# Reworking a nanobody against a Dabb family protein, round by round

The target is a Dabb family protein from a Nitrospinota bacterium.

Target sequence: MIRHVVLFKLKEGFGPEHGKRLADALTALKGSTGGLMVECETGLDVVRGGNSYDLALNTVFRSVGDLEKYRVHPEHKKVLELIGELCSTRCAVDYEIKAG

Starting nanobody, numbered sequentially from its first residue: QVQLQESGGGLVQAGGSLRLSCAASGSTDNIIVMGWYRQAPGKQRELVAHSTRSGRTYYADSVKGRFTISRDNAKNTVYLQMNSLKPEDTAVYYCNAAEIDERGYMENYWGQGTQVTVSS

Folding the sequences together gives this model.
Amino acid sequence: MIRHVVLFKLKEGFGPEHGKRLADALTALKGSTGGLMVECETGLDVVRGGNSYDLALNTVFRSVGDLEKYRVHPEHKKVLELIGELCSTRCAVDYEIKAG
Amino acid sequence: QVQLQESGGGLVQAGGSLRLSCAASGSTDNIIVMGWYRQAPGKQRELVAHSTRSGRTYYADSVKGRFTISRDNAKNTVYLQMNSLKPEDTAVYYCNAAEIDERGYMENYWGQGTQVTVSS
Repeated sequence: MIRHVVLFKLKEGFGPEHGKRLADALTALKGSTGGLMVECETGLDVVRGGNSYDLALNTVFRSVGDLEKYRVHPEHKKVLELIGELCSTRCAVDYEIKAG
Repeated sequence: QVQLQESGGGLVQAGGSLRLSCAASGSTDNIIVMGWYRQAPGKQRELVAHSTRSGRTYYADSVKGRFTISRDNAKNTVYLQMNSLKPEDTAVYYCNAAEIDERGYMENYWGQGTQVTVSS
């Protein structure tokens, strides 16, 4: 299985309400992408340290192939526009995990 | 690569109007957001307005009701109509284009800036 982790930083001028809007849109992708996501969790940062990003997405896919199907899914492309609107940057890591 | 060319800045009396224009050229297919930032002397650059490819708009509170952003997707051009200008609108205005792809690659492109000066 593949764990896909993404961290987002909001543009200056956007706050927790915008972060929640993005988190909700990302969480909705679990239901709207045809079962490609095994797990989907979002969370707004609560520590607010000097190196903190604002929002995390933590997802699991059965394979790299399913992750690639997710990336090109029409519903994901709609959320990409919202990410571009609200976020100044993102970073990601994708790594293997054991089934189960 | 994307290049941005701004025009339309200048000197205007308070209460007046200006229209800024910014054209994007180069590899423009993945530009999702275009907009305007401004930077006054001694201040941080701030977002003024932006427009998404689907037509969603954002305005800073300080300009709502006075500024209008519009976008011509076919020409990859964004416009900022600035009405009821105030001395506090004086700044260098920068065009910005934000690119994002389905793999999450993000890039921001900036124009060289155009000076807007509003005299009292």

Every structure here is a computed model, and every change in binding is a model's prediction, not a measurement.

1. The first replacement was R103Y, in the binder's CDR3 loop. Arg103 formed a salt bridge with the target's Glu68 and a backbone hydrogen bond to its Arg71, another positive charge. From what the model says, R103Y likely has no real effect on binding, so the baseline stayed as it was. Tyr103 kept a hydrogen bond to Glu68 and lay against both Glu68 and Arg71. Its hydroxyl and ring probably made up for the lost charge.

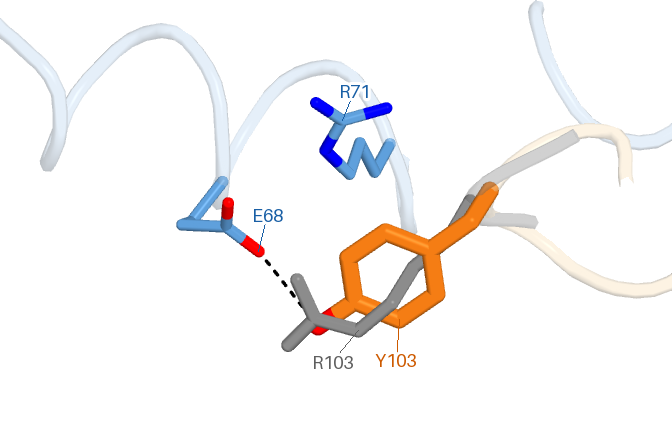
Close-up of R103Y, with the old side chain in gray, the new one in orange and the target's Glu68 and Arg71 in blue. The close-ups each come from a single predicted structure, whose polar contacts are dashed; the description keeps to bonds found in a majority of the models.

2. Next came R56F, in CDR2. Arg56 made a salt bridge with the target's Glu85, though it also sat near the like-charged Arg21. Against the target, the R56F variant was predicted to perform worse than the running best, and it was dropped. Phe56 made only slight contact with Glu85, and the binder's Thr52 lost its hydrogen bond to Glu81. An uncharged ring cannot replace a salt bridge to an acid, which is the likely reason.

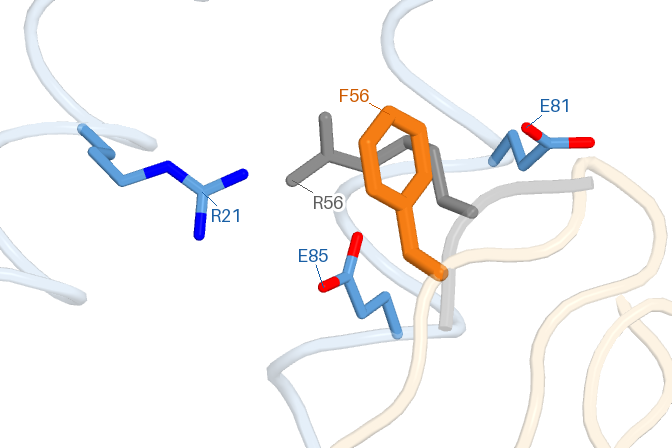
Close-up of R56F, with the target's Arg21, Glu81 and Glu85.

3. This round combined I32F in CDR1, R53K in CDR2 and G104S in CDR3. Ile32 rested against the target's Glu81, while Arg53 and Gly104 had only marginal contact with Glu81 and Arg90. I32F + R53K + G104S left the predicted hold of the binder on the target tighter than before, and became the new baseline. Phe32 still lay against Glu81, while Lys53 and Ser104 gained backbone hydrogen bonds to Glu81 and Arg90. The binder's His50 also picked up a hydrogen bond to Lys11. The extra polar contacts may explain the gain, but the three replacements cannot be separated.

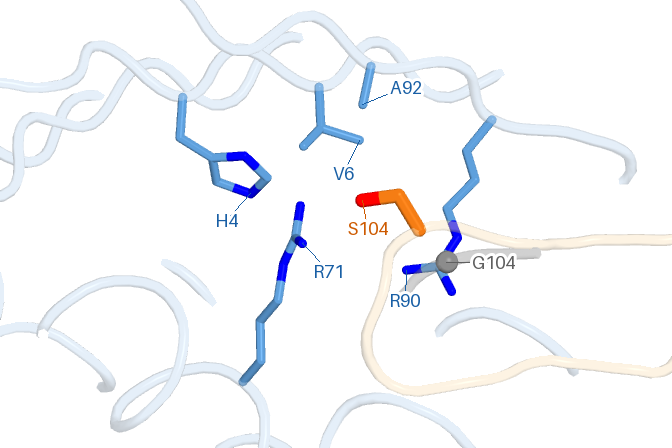
Close-up of G104S, with the target's His4, Val6, Arg71, Arg90 and Ala92.

4. T52Y + Y105M paired a CDR2 position with a CDR3 one. Thr52 nestled against the target's Glu81 and Glu85, and Tyr105 gave a backbone hydrogen bond to Arg90. From what the model says, the pair likely diminishes binding by a wide margin, so the baseline was kept. The model could not place either new residue reliably, so the contacts offer no explanation.

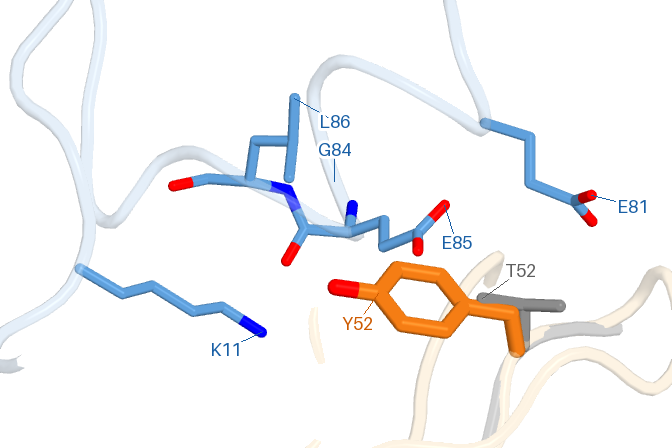
Close-up of T52Y laid onto the earlier design's pose, with the target's Lys11, Glu81, Gly84, Glu85 and Leu86.

5. T52V + I100L returned to Thr52, with its contacts to Glu81 and Glu85, and added CDR3's Ile100, which sat on the target's Leu80 and Gly84. Against the target, the double variant was predicted to perform far worse than the running best, and it was set aside. Val52 touched only Glu85, Leu100 kept only Leu80, and the backbone hydrogen bonds from Lys53 and Ser54 to Glu81 disappeared. Valine lacks threonine's hydroxyl, a plausible handicap beside two acids, though Leu100 may share the blame.

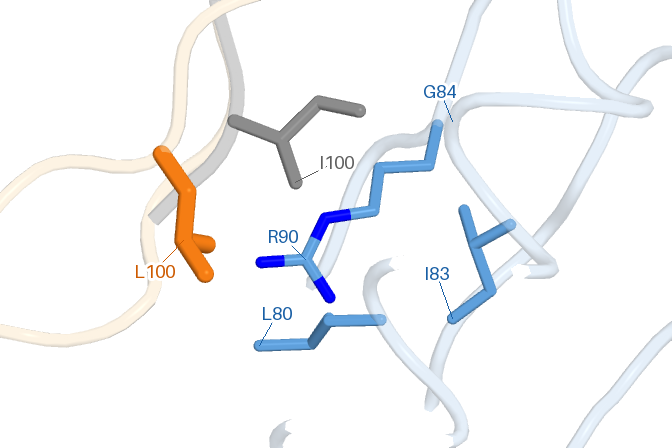
Close-up of I100L, with the target's Leu80, Ile83, Gly84 and Arg90.

6. F32R + V33K + S104E put two positive charges in CDR1 and a negative one in CDR3. Phe32 had lain against the target's Glu81 and Val33 against Gly84, while Ser104 gave a backbone hydrogen bond to Arg90. The trio left the predicted hold on the target much looser, and the baseline did not change. None of the three new side chains could be positioned with confidence, so the model does not show which one did the harm, or how.

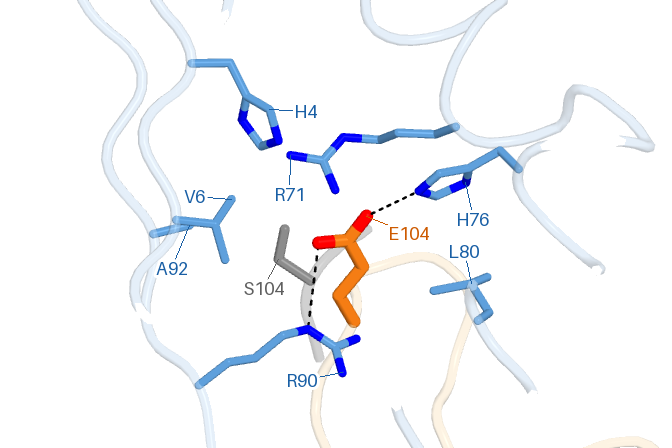
Close-up of S104E, with the target's His4, Val6, Arg71, His76, Leu80, Arg90 and Ala92.

7. D101Y + E102V removed two neighboring acids from CDR3. Asp101 made a backbone hydrogen bond to the target's Arg90, and Glu102 lay against Arg71. From what the model says, the pair likely diminishes binding strongly, and it was not carried forward. Tyr101 kept its backbone bond, but Val102 touched Leu80 instead of Arg71, and Tyr105 lost its own backbone bond to Arg90. Removing negative charge near the target's arginines may have hurt.

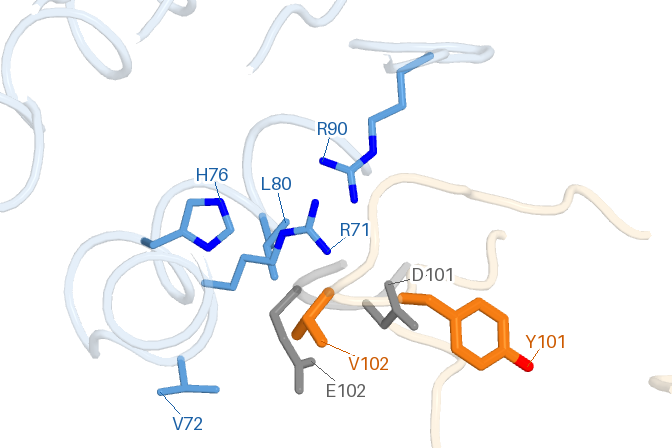
Close-up of E102V and D101Y, with the target's Arg71, Val72, His76, Leu80 and Arg90.

8. Y58R + R103F joined CDR2 and CDR3. Tyr58 sat on the target's Phe14, while Arg103 held its salt bridge with Glu68 and touched Arg71. Against the target, this variant was predicted to perform far worse than the running best, and the baseline stood. Arg58 still reached Phe14 and gained a hydrogen bond to His18, but came close to the like-charged Arg21. Phe103 touched Arg71 alone. Phenylalanine can neither pair with Glu68 nor hydrogen-bond to it through its side chain, a likely part of the loss.

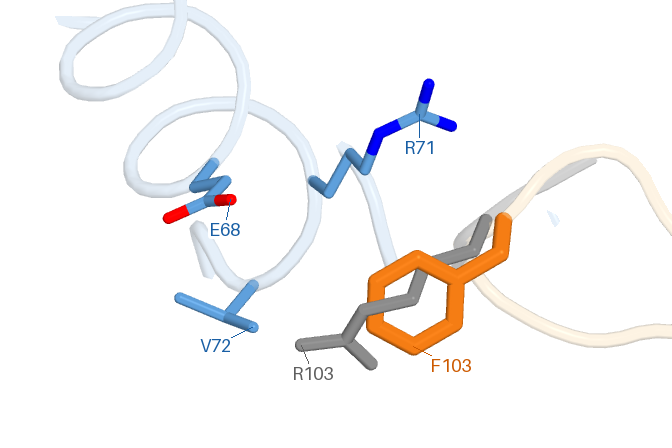
Close-up of R103F, with the target's Glu68, Arg71 and Val72.

9. I100S + S104I swapped a greasy and a polar residue within CDR3. Ile100 covered the target's Leu80 and Gly84, and Ser104 gave its backbone hydrogen bond to Arg90. I100S + S104I left the predicted hold on the target far looser, so it was rejected. Ser100 formed a hydrogen bond to Arg90 but left Leu80, while Ile104 kept the backbone bond. Small, polar serine is probably a poor substitute for a greasy side chain beside leucine.

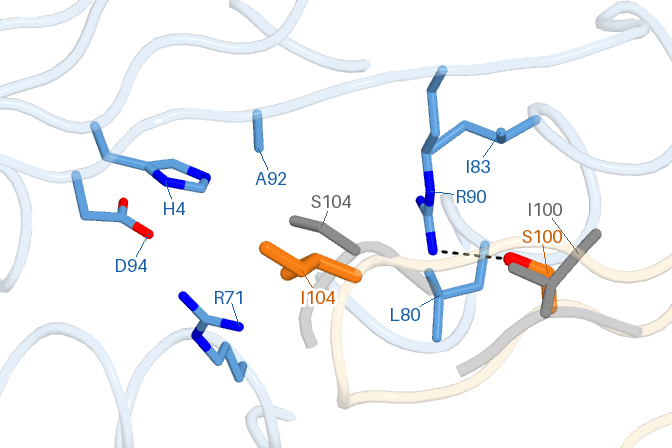
Close-up of I100S and S104I, with the target's His4, Arg71, Leu80, Ile83, Arg90, Ala92 and Asp94.

10. T52I tested Thr52 by itself, again starting from contacts with the target's Glu81 and Glu85. From what the model says, T52I likely diminishes binding, and the baseline was retained. Ile52 touched only Glu85, and the backbone hydrogen bonds from Lys53 and Ser54 to Glu81 were gone. As with valine, a purely greasy side chain seems ill suited to this acidic patch.

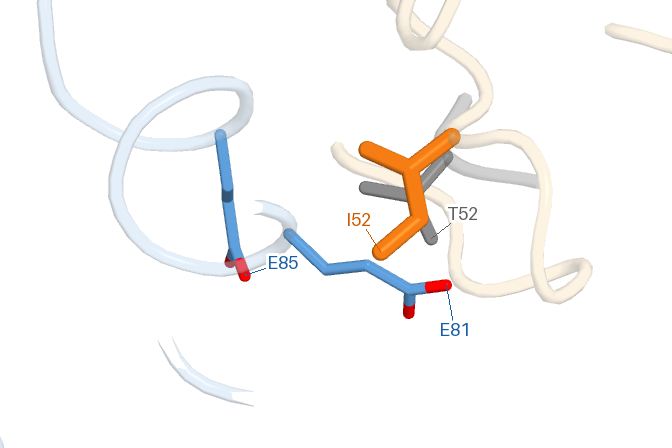
Close-up of T52I, with the target's Glu81 and Glu85.

11. Y105A cut back a CDR3 tyrosine whose recorded link to the target was a backbone hydrogen bond to Arg90. Against the target, the Y105A variant was predicted to perform far worse than the running best, and was discarded. Ala105 had only slight contact with Arg90, and the binder's Arg103 and Met106 lost contacts with Arg71 and Arg90. The much smaller side chain may hold the loop less firmly.

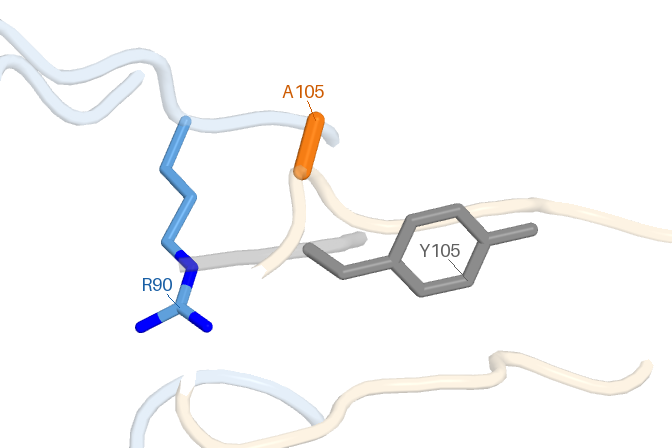
Close-up of Y105A, with the target's Arg90.

12. E102D + M106A shortened two CDR3 side chains. Glu102 lay against the target's Arg71, and Met106 spread over Cys87, Ser88, Thr89 and Arg90. The pair left the predicted hold on the target much looser, and the baseline remained. With no dependable position for either new residue, the contacts cannot say why.

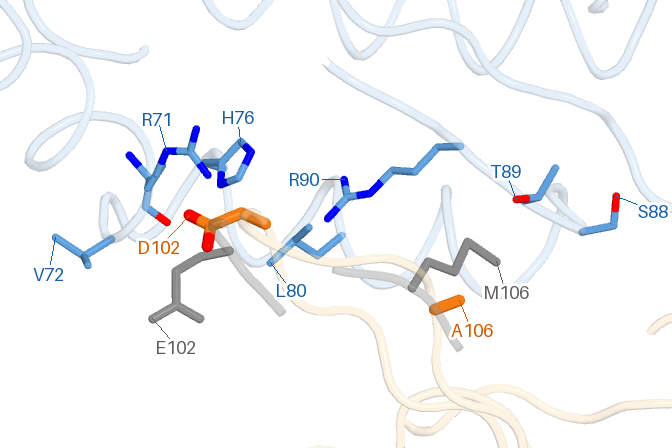
Close-up of E102D and M106A, with the target's Arg71, Val72, His76, Leu80, Ser88, Thr89 and Arg90.

13. R103Y came back, now on the improved baseline, where Arg103 again bridged to the target's Glu68 and touched Arg71. From what the model says, R103Y likely has no real effect on binding here either, so it was not adopted. Tyr103 made a hydrogen bond to Glu68 and rested on Glu68 and Arg71. Once more, its hydroxyl and ring seem to offset the missing charge.

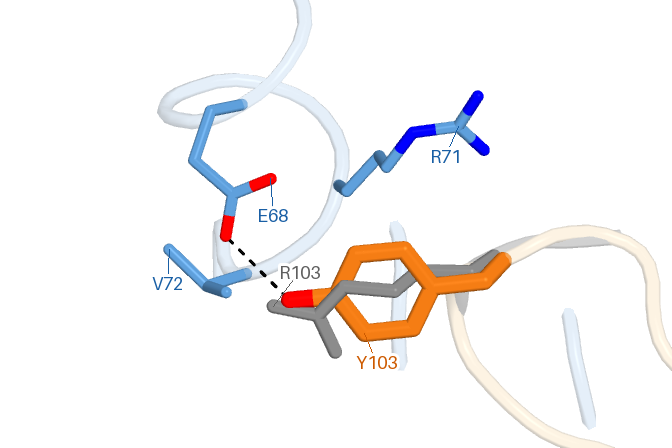
Close-up of R103Y on the later baseline, with the target's Glu68, Arg71 and Val72.

14. Y58V took the CDR2 tyrosine off the target's Phe14. Against the target, the Y58V variant was predicted to perform far worse than the running best, and it went no further. Val58 only grazed Glu85, and His50 exchanged its contacts with Lys11 for a hydrogen bond to Glu85. Valine is smaller and has no aromatic ring to set against Phe14, which probably matters.

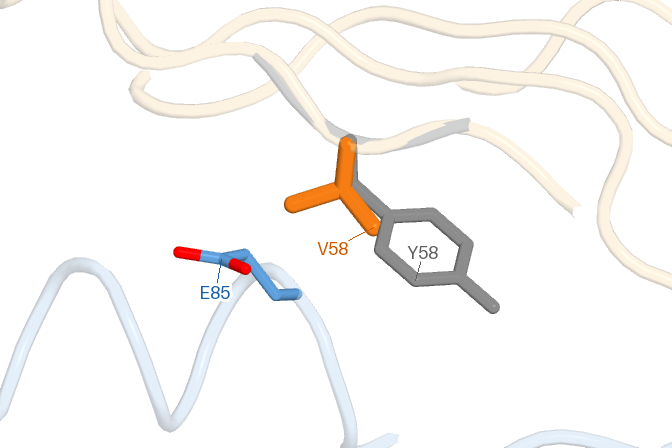
Close-up of Y58V, the old binder laid onto the new pose, with the target's Glu85.

15. S104D changed a CDR3 serine whose backbone hydrogen-bonded to the target's Arg90. S104D left the predicted hold on the target tighter, and became the new baseline. Asp104 kept that bond, added salt bridges to Arg71 and Arg90, and touched Ala92, despite lying near the like-charged Asp94. A negative charge between two arginines is the likely benefit.

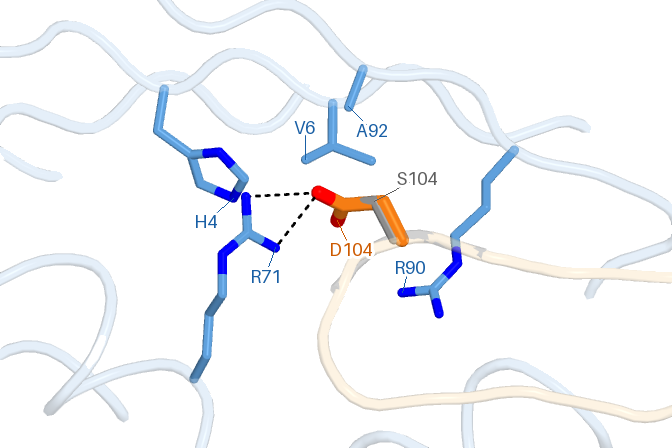
Close-up of S104D, with the target's His4, Val6, Arg71, Arg90 and Ala92.

16. S54P + R56Y altered two CDR2 residues. Ser54 hydrogen-bonded to the target's Glu81 through both backbone and side chain, and Arg56 formed a salt bridge with Glu85. From what the model says, the pair likely diminishes binding by a wide margin, and the baseline held. Pro54 scarcely met Glu81, while Tyr56 kept a hydrogen bond to Glu85 without the charge. Losing both serine's hydroxyl and arginine's charge beside acids may explain it.

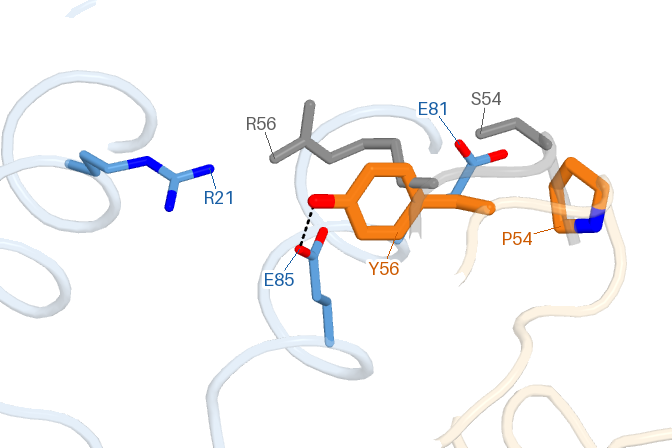
Close-up of R56Y and S54P, with the target's Arg21, Glu81 and Glu85.

17. F32K + I100V joined CDR1 and CDR3. Phe32 lay on the target's Leu80 and Glu81, and Ile100 on Leu80 and Gly84. Against the target, this variant was predicted to perform better than the running best, and it became the baseline. Lys32 kept both contacts, and Val100 touched Leu80 and Ile83. Lysine's positive charge suits Glu81, and valine stays greasy against Leu80, but the pair's gain cannot be divided between them.

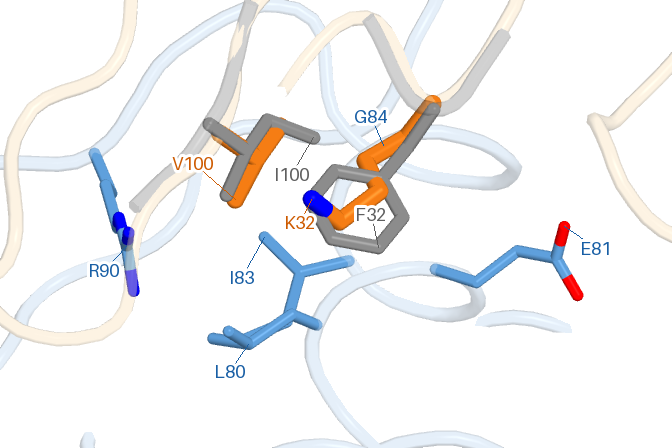
Close-up of I100V and F32K, with the target's Leu80, Glu81, Ile83, Gly84 and Arg90.

18. M106H replaced the CDR3 methionine that covered the target's Cys87, Ser88, Thr89 and Arg90. M106H left the predicted hold on the target about as it was, so the baseline did not move. His106 touched the same four residues and added a hydrogen bond to the backbone of Cys87, but Asp104 lost its backbone bond to Arg90. Those changes may roughly cancel.

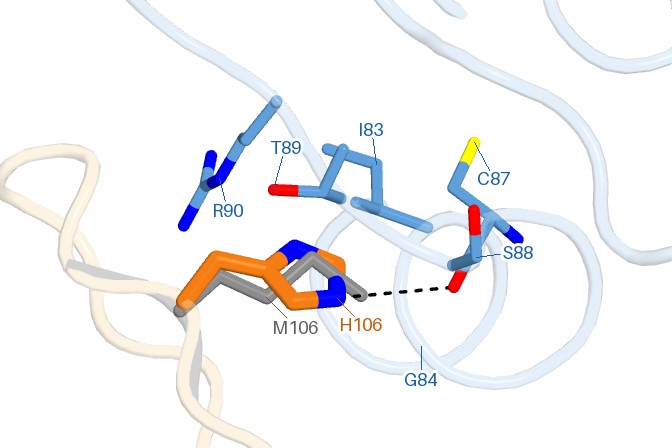
Close-up of M106H, with the target's Ile83, Gly84, Cys87, Ser88, Thr89 and Arg90.

The best design overall is the one from round 17. It differs from the start by I32K, R53K, I100V and G104D, and is predicted to bind far better.

Final nanobody: QVQLQESGGGLVQAGGSLRLSCAASGSTDNIKVMGWYRQAPGKQRELVAHSTKSGRTYYADSVKGRFTISRDNAKNTVYLQMNSLKPEDTAVYYCNAAEVDERDYMENYWGQGTQVTVSS

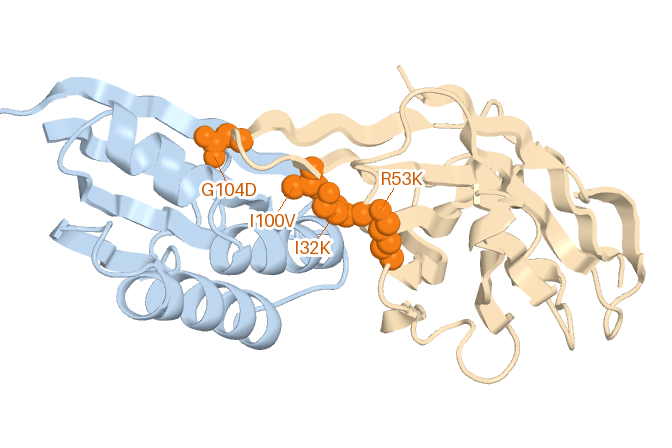
The whole final complex, with the target in pale blue, the binder in pale orange and the side chains that differ from the start as orange spheres.

**What this target wants from a binder**

The predictions favor matching charge to charge. Near the target's Arg71 and Arg90, an acid at binder position 104 is the clearest lesson, since S104D helped alone. Glutamate there failed only in company, so its own effect is unknown. Glu102 also looks worth keeping, though it was never tested singly.

Around the target's Glu81 and Glu85, the predictions favor Arg56, and small, polar Thr52 over isoleucine. Ser54 and Lys32 fit the same pattern, but were only changed alongside other residues. At position 103, arginine and tyrosine look interchangeable beside Glu68, while phenylalanine appeared only in a losing pair.

Greasy contacts matter too. Tyr58 belongs against Phe14, and valine is a poor stand-in. A greasy residue at position 100 suits Leu80: valine was in a winning pair, leucine and serine in losing ones. Tyr105 should not be cut to alanine, and position 106 accepts methionine or histidine.

What to avoid, then, is greasy side chains facing the acids, lost negative charge beside the arginines, and trimmed aromatics at positions 58 and 105.